Client: The target is ubiquitin-like modifier HUB1: MKALPPKRPIQYNLIEVEVNDRLGKKVRVKCSPSDTVGDFKKLVAAQIGTDPKKVILKKWYKEYKDHITLDDYEIHNGMNLELYYR

The starting nanobody, numbered sequentially along its chain, is: QVQLQESGGGLVQAGGSLRLSCAASGNTSSIFLTGWYRQAPGKERELVASILRTGYIKYADSVKGRFTISRDNAKNTVYLQMNSLKPEDTAVYYCAAPGRSDFSSGGYSPSKMRYWGQGTQVTVSS

Folding the sequences together gives this model.
């Protein structure tokens, strides 16, 4: 028997995404796959004490855009993203 | 479009415990975080504890180890369990939440919170 993960509504379907800064500091941030990158930046900023407008997220030199969901970018549980500051 | 209602305040002896509740109604799916703030006479409102919709928790240094914030999603209610209470904890306690779109540096500041409850008095006698 296989449980289907719902696209919505999201109850207790959190994933954990790791963000690394250029100094080697790692932060694990819980989030929903349905969050936009902008929403995720707010969660990151809340945990590390910075302005979400200053947060830039990249992987392989590509910047993640605020209006697209984590799920649409195929960002999965345990995935690592690069954190830069504006 | 979010209403917050505190309950559970009262008079308690030093060393005692109280549990505050913050019930949310309205468009509760938009709540990014819920925070407990307090204001003692003659002092500014200050953050006590906060919980993000993801469960991430932050405490003021003055209450770490004594207070515990928690959430019951089914009841849309956030709790503050206050143990080992001191006279210095005497204040009006408020729950609050920011607006949907705004969180910035200093975003836990009372000035960044859009929705406030009416407050509940906590008095700790010696």
């Amino acid at each position: 028997m296989k449980a289907l993960p719902p696209k919505r509504p999201i109850q207790y379907n959190l994933i954990e995404v790791e963000v690394n800064d250029r100094l080697g500091k790692k932060v694990r941030v819980k989030c929903s796959p349905s969050d936009t990158v902008g929403d995720f930046k707010k969660l990151v900023a809340a945990q590390i004490g910075t302005d979400p407008k200053k947060v830039i997220l990249k992987k392989w030199y590509k910047e993640y855009k605020d209006h697209i969901t984590l799920d649409d970018y195929e960002i999965h549980n345990g995935m690592n993203l690069e954190l830069y500051y504006r | 479009q979010v209403q917050l209602q505190e309950s559970g305040g009262g008079l308690v002896q030093a060393g005692g415990s109280l549990r505050l509740s913050c019930a949310a109604s309205g468009n509760t799916s938009s709540i990014f975080l819920t925070g407990w703030y307090r204001q003692a006479p003659g002092k500014e409102r200050e953050l006590v504890a906060s919980i993000l919709r993801t469960g991430y928790i932050k405490y003021a240094d003055s209450v770490k180890g004594r207070f515990t914030i928690s959430r019951d999603n089914a009841k849309n209610t956030v709790y503050l369990q206050m143990n080992s209470l001191k006279p210095e904890d005497t204040a009006v306690y408020y729950c609050a939440a920011p607006g949907r779109s705004d969180f910035s540096s200093g975003g836990y500041s009372p000035s960044k919170m859009r929705y406030w409850g009416q407050g509940t008095q906590v008095t700790v006698s010696s």

Consultant: Every structure and binding effect here is a computed prediction, not a measurement.

Client: How does the nanobody fare with S105→G + Y108→G in CDR3?

Consultant: It ranks far lower. Originally, S105 rests against target D51 and Y108 hydrogen-bonds to the backbone of target A46. The mutant has no reliable placement. Glycines remove both side chains and may loosen the loop, but neither swap is isolated.

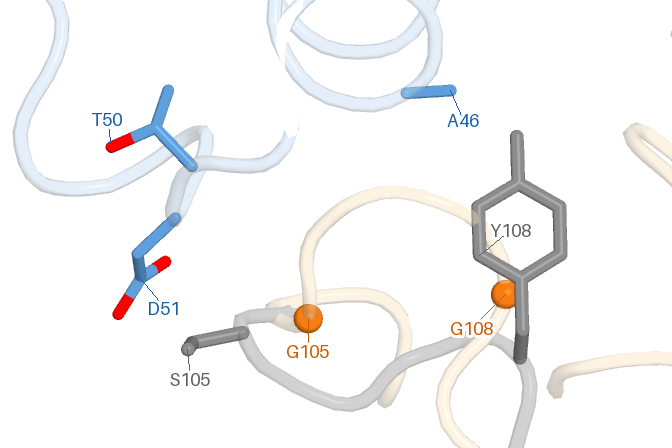
S105→G + Y108→G near target A46, T50 and D51, with old side chains gray, new ones orange and target residues blue. Throughout, dashed lines are the polar contacts of just the one model drawn; the text counts only contacts that most of the models share.

Client: What about Y56→W in CDR2 + S105→A in CDR3?

Consultant: This mutant ranks far higher and becomes the parent sequence. Position 56 still lies against target Q47 and 105 against target D51, while binder R53 gains contact with target L43. Tryptophan's broader ring may cover Q47 better, and 105 seems to need no hydroxyl, though the credit cannot be divided.

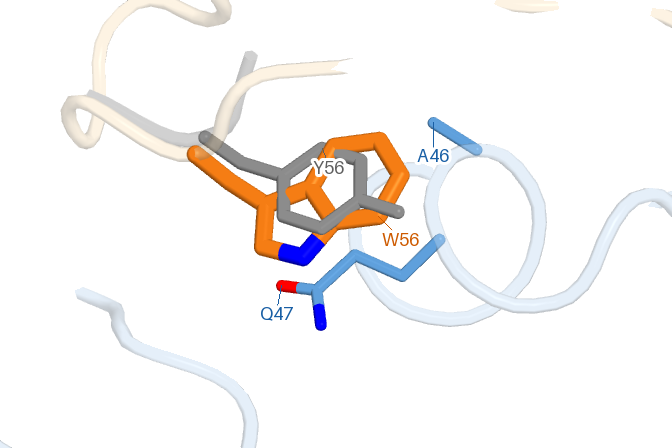
Y56→W beside target A46 and Q47.

Client: From that parent sequence, what does R53→F do in CDR2?

Consultant: Binding becomes much less likely, by the model. R53 forms a salt bridge with target D35 and leans on target L43. Phenylalanine cannot pair with an acid, which may explain why no dependable complex emerges.

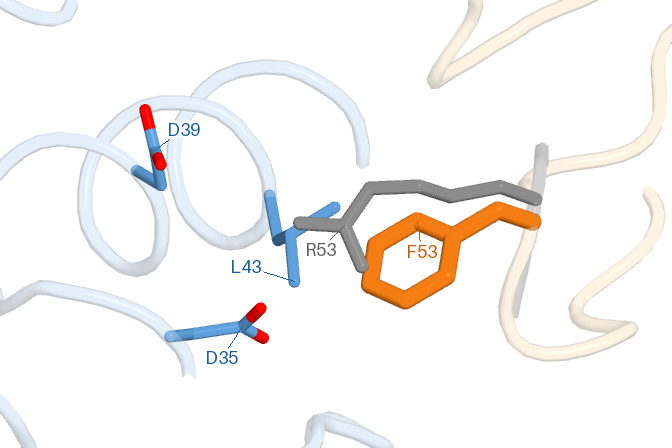
R53→F with target D35, D39 and L43.

Client: And F32→W in CDR1?

Consultant: It ranks far lower. F32 touches target K42, L43 and A46, whereas tryptophan keeps only K42. Binder L52 picks up target L43, but binder R53 loses it, and binder A105 loses target D51. The larger ring probably fits poorly against this helix.

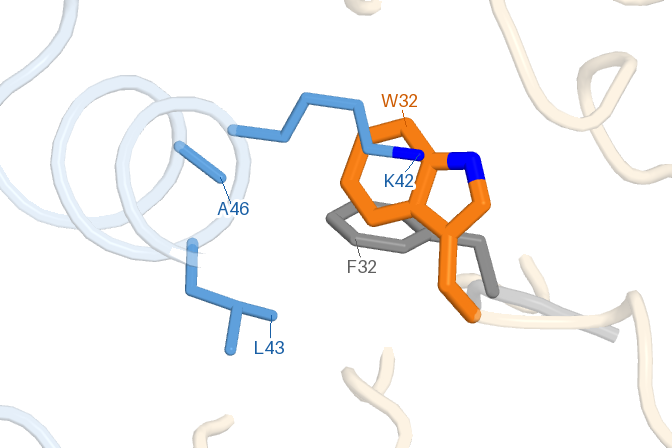
F32→W with target K42, L43 and A46.

Client: How does R53→S compare with the parent sequence?

Consultant: It ranks far below it, with no trustworthy binding arrangement. Serine is polar but short and uncharged, so it presumably replaces neither arginine's pairing with target D35 nor its reach to target L43.

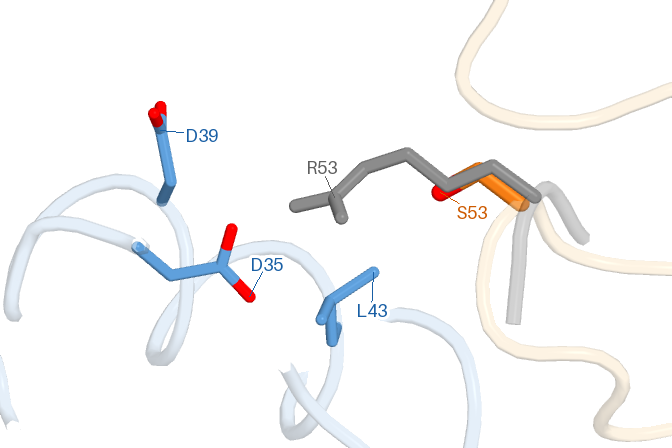
R53→S near target D35, D39 and L43.

Client: What happens with T54→V in CDR2?

Consultant: The model finds this mutant much less likely to bind. T54 sits against target K30 and L43, and with valine the nanobody's placement becomes uncertain. The two side chains are similar in shape, suggesting that the hydroxyl matters, although the contacts show no hydrogen bond for it.

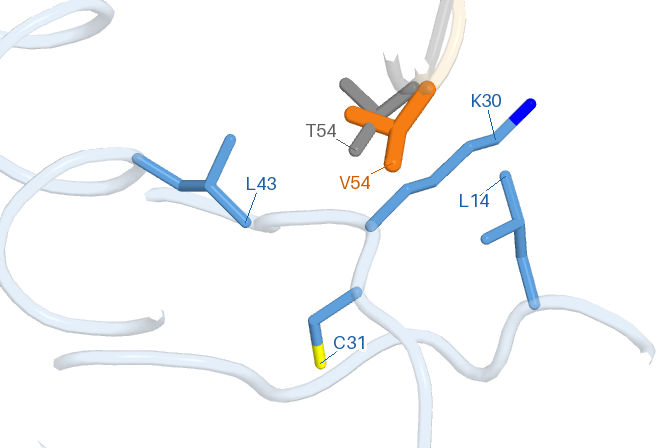
T54→V overlaid on the parent sequence's pose, with target L14, K30, C31 and L43.

Client: And F103→V + Y108→L in CDR3?

Consultant: Together they rank far lower. Position 103 trades target A45 and A46 for K42 and P52. L108 only grazes target A46, without tyrosine's hydrogen bond. Binder F32 also loses target L43 and A46, though binder L52 gains L43. The smaller side chains seem to cover the helix less well, but either swap could be responsible.

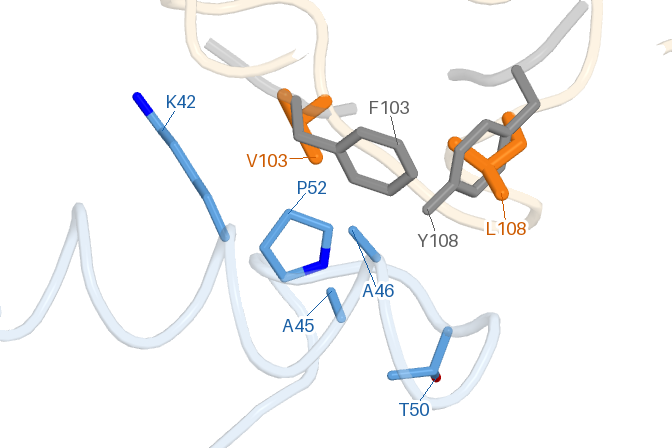
F103→V + Y108→L with target K42, A45, A46, T50 and P52.

Client: What does S101→E do in CDR3?

Consultant: The mutant ranks much lower. Serine only brushes target K42, and glutamate does no more, forming no salt bridge despite its opposite charge. Binder F103 loses target A45, so the longer side chain may disturb the loop.

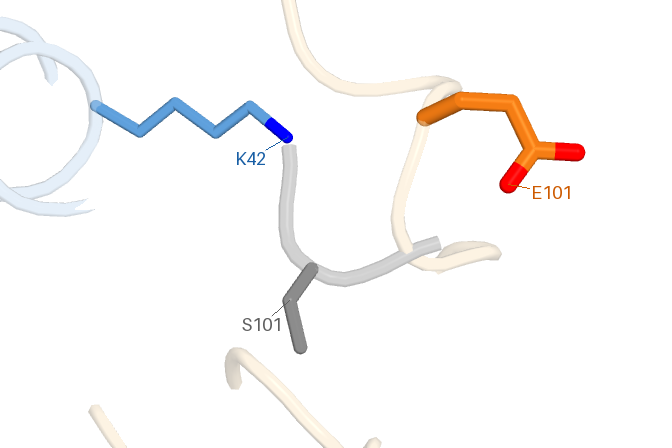
S101→E near target K42, with the old binder overlaid on the new pose.

Client: How about R53→I?

Consultant: It is far less likely to bind, by the model. The salt bridge to target D35 disappears, and isoleucine makes only glancing contact with target L43. A hydrophobic side chain apparently cannot substitute for arginine's length and charge.

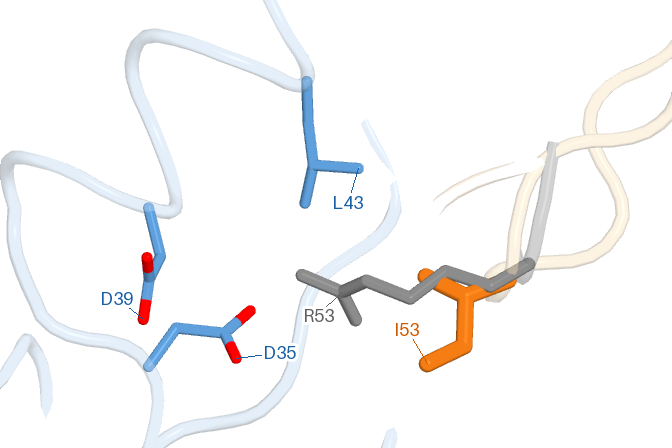
R53→I beside target D35, D39 and L43.

Client: And Y108→F?

Consultant: That ranks far lower. The ring still meets target A46, but without the hydroxyl its hydrogen bond to that backbone is gone. Binder F32 also loses target A46, and binder R53 loses target L43. This one bond may help seat the wider interface.

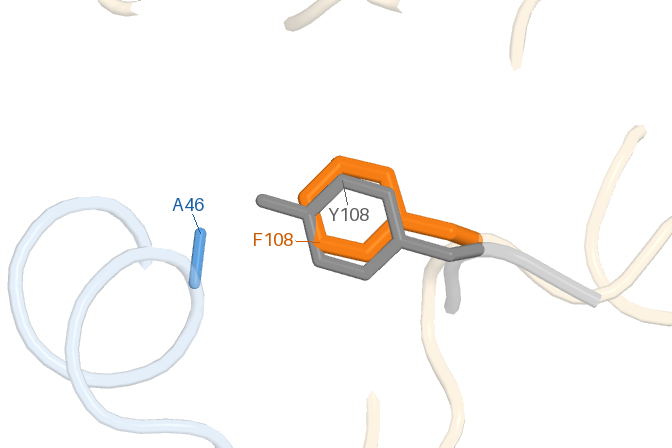
Y108→F beside target A46.

Client: What comes of R53→I + D102→E?

Consultant: The pair ranks far below the parent sequence. I53 loses the bridge to target D35 and just skims target L43. In CDR3, D102 has a salt bridge to target K42, while E102 finds no lasting partner, and the nanobody shifts on the target. R53→I is already costly alone, so the effect of D102→E is unclear.

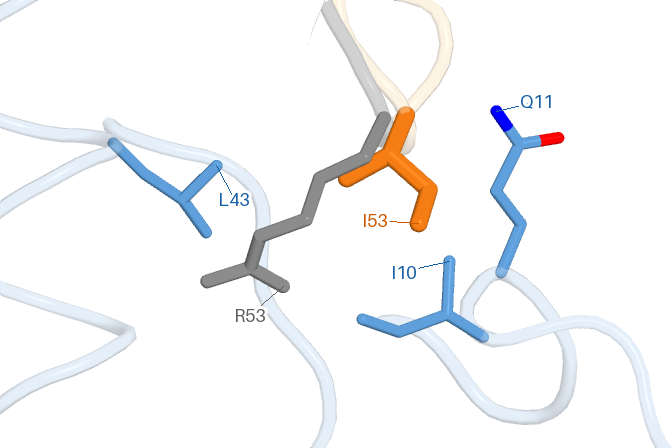
R53→I with target I10, Q11 and L43, the old binder overlaid on the new pose.

Client: What about L52→F + S111→G?

Consultant: By the model, binding is much less likely. In the parent sequence, L52 of CDR2 rests on target A46, while binder S111 has no consistent contact. The mutant cannot be placed reliably. Crowding by the ring is plausible, but so is added flexibility from glycine.

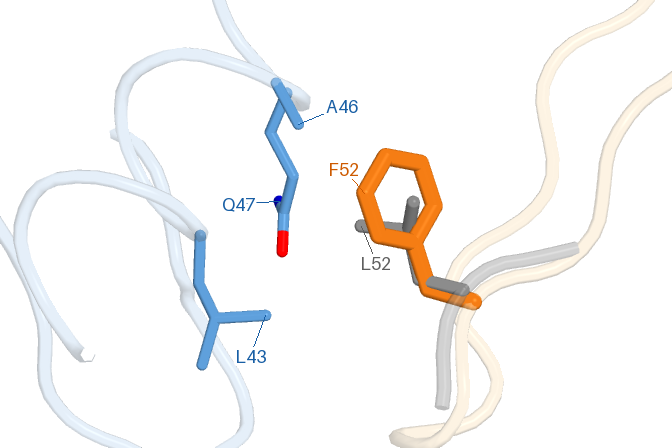
L52→F overlaid on the parent sequence's pose, with target L43, A46 and Q47.

Client: How does W56→T fare?

Consultant: It ranks far lower and has no convincing docking arrangement. Tryptophan offers target Q47 a broad, flat surface, which the small, branched threonine probably cannot reproduce.

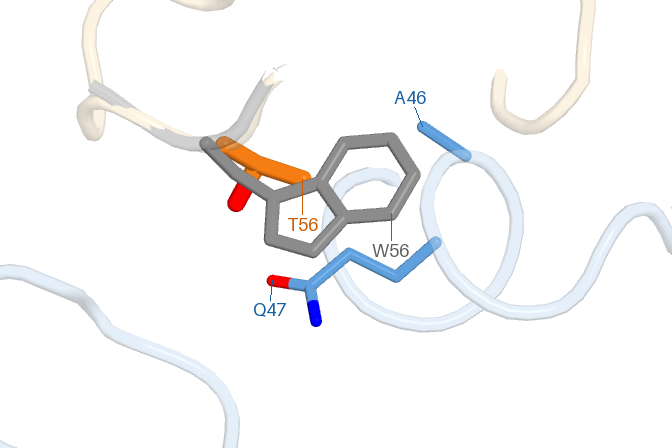
W56→T overlaid on the parent sequence's pose, with target A46 and Q47.

Client: And D102→Q?

Consultant: This mutant is much less likely to bind, by the model. Aspartate pairs with target K42, whereas neutral glutamine holds no stable contact. Lost charge is a reasonable explanation, but length may matter too, since glutamate also loses the bridge in the earlier double mutant.

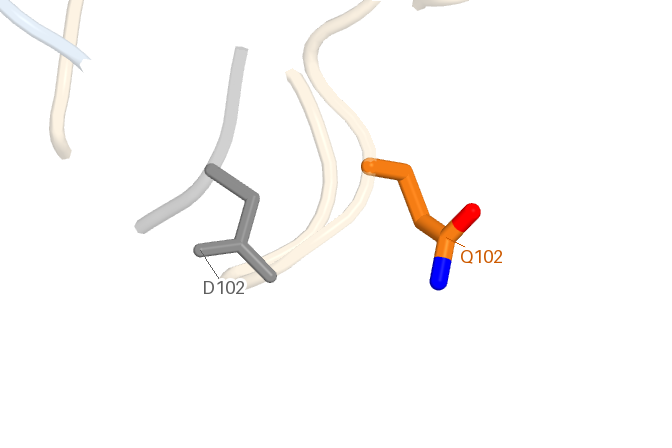
D102→Q with the old binder overlaid on the new pose and no target residue near enough to draw.

Client: What does F103→P do?

Consultant: It ranks much lower. Phenylalanine covers target A45 and A46, while proline makes no persistent contact, and binder A105 loses target D51. Proline both removes the aromatic surface and restricts the backbone, possibly reshaping CDR3.

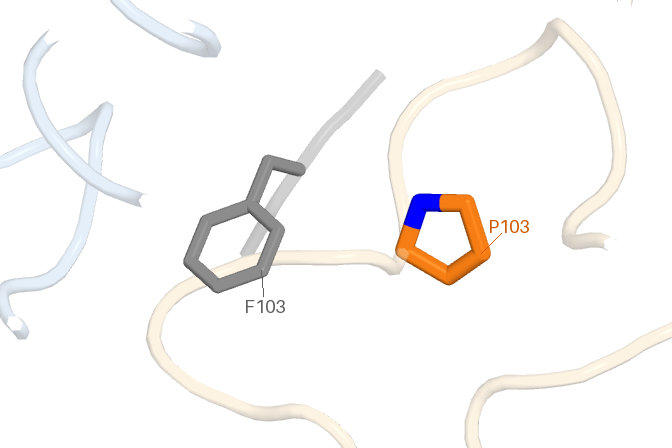
F103→P with the old binder overlaid on the new pose and no target residue within drawing range.

Client: How about F32→Y?

Consultant: The model makes it far less likely to bind. Tyrosine retains target K42 but gives up L43 and A46. Binder R53 also loses target L43, and binder F103 loses target A45 and A46. As with tryptophan, the site seems to have little room for anything beyond phenylalanine, and burying a hydroxyl may add a cost.

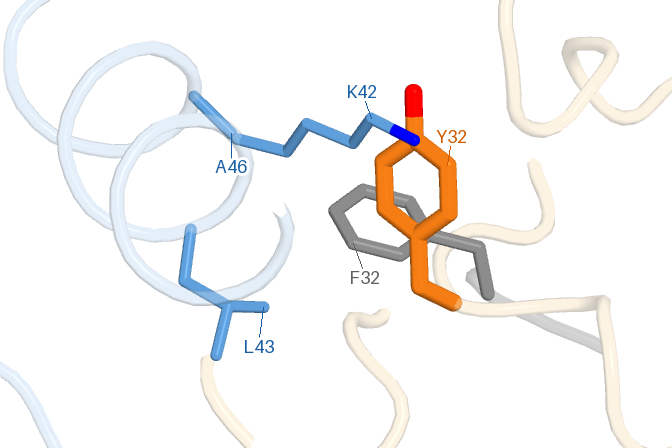
F32→Y with target K42, L43 and A46.

Client: And F103→Y + A105→R?

Consultant: That combination ranks far lower. Position 103 moves from target A45 and A46 to K42. R105 touches target T50 instead of D51, forming no salt bridge with that acid. Added bulk and polarity may displace the loop, though the swaps cannot be judged separately.

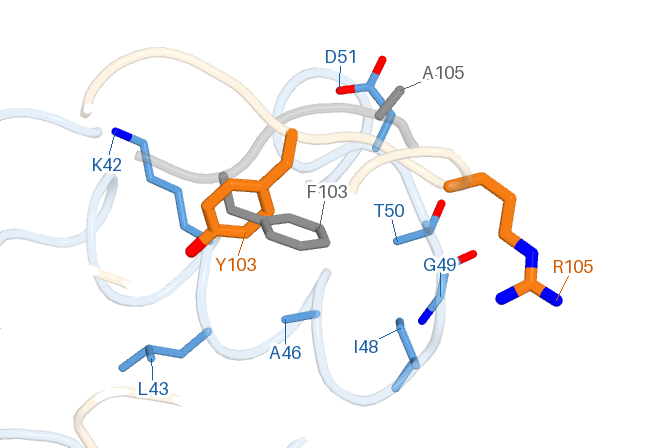
F103→Y + A105→R with target residues including K42, A46, T50 and D51.

Client: What happens with S101→G?

Consultant: It ranks higher and becomes the parent sequence. Where serine scarcely reaches target K42, glycine makes a backbone hydrogen bond to it. Having no side chain may let the loop approach more closely, which also fits the poor result with glutamate here.

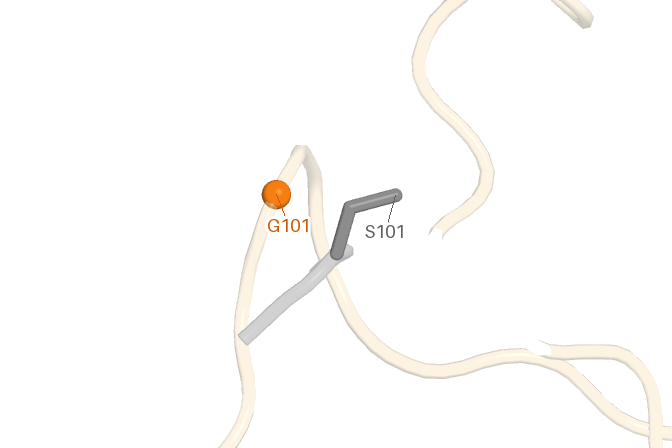
S101→G, with no target residue near enough to draw.

Client: From there, what about W56→Y + Y108→F?

Consultant: The mutant ranks far lower, with no reliable placement. It shrinks the ring facing target Q47 and removes the hydroxyl that bonds to target A46. Y108→F alone is costly in the previous parent sequence and may account for much of this, leaving the share of W56→Y unknown.

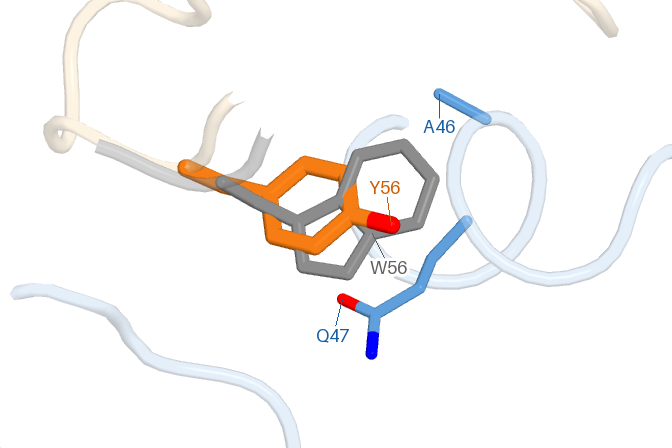
W56→Y beside target A46 and Q47.

Client: Which design is best overall?

Consultant: The one carrying Y56→W + S101→G + S105→A. It ranks far higher than the start and has a confidently predicted interface: QVQLQESGGGLVQAGGSLRLSCAASGNTSSIFLTGWYRQAPGKERELVASILRTGWIKYADSVKGRFTISRDNAKNTVYLQMNSLKPEDTAVYYCAAPGRGDFSAGGYSPSKMRYWGQGTQVTVSS

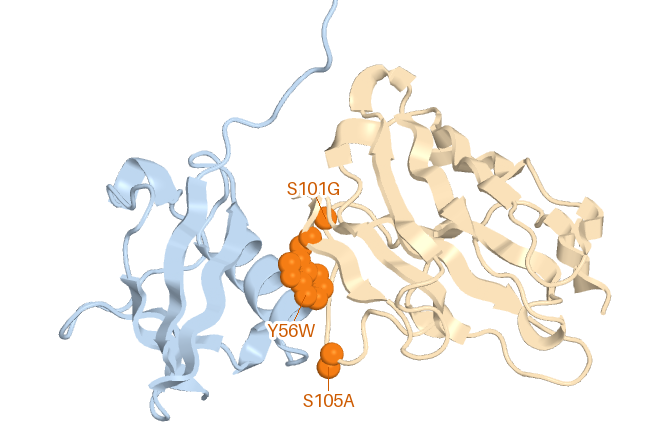
The whole final complex, with the target pale blue, the binder pale orange and side chains that differ from the start as orange spheres.

Client: So what does this target want from a binder?

Consultant: The predictions favor closely fitted coverage of the target helix bearing K42, L43, A45, A46 and Q47. Binder F32, L52 and F103 supply hydrophobic surfaces around target A46, and a large aromatic at binder position 56 faces target Q47.

They also favor specific polar partners: binder R53 for target D35, the hydroxyl of binder Y108 for the backbone of target A46, and binder T54 beside target K30 and L43. Small residues suit binder positions 101 and 105, with glycine bonding to target K42 and alanine meeting target D51. Binder D102 is worth keeping, although its salt bridge is not among the final design's contacts.

The swaps to avoid, by the model, are those that enlarge binder F32, neutralize R53 or D102, strip the hydroxyl from T54 or Y108, or put threonine at 56, glutamate at 101 or proline at 103. Even a single hydroxyl added or removed can sharply reduce predicted binding.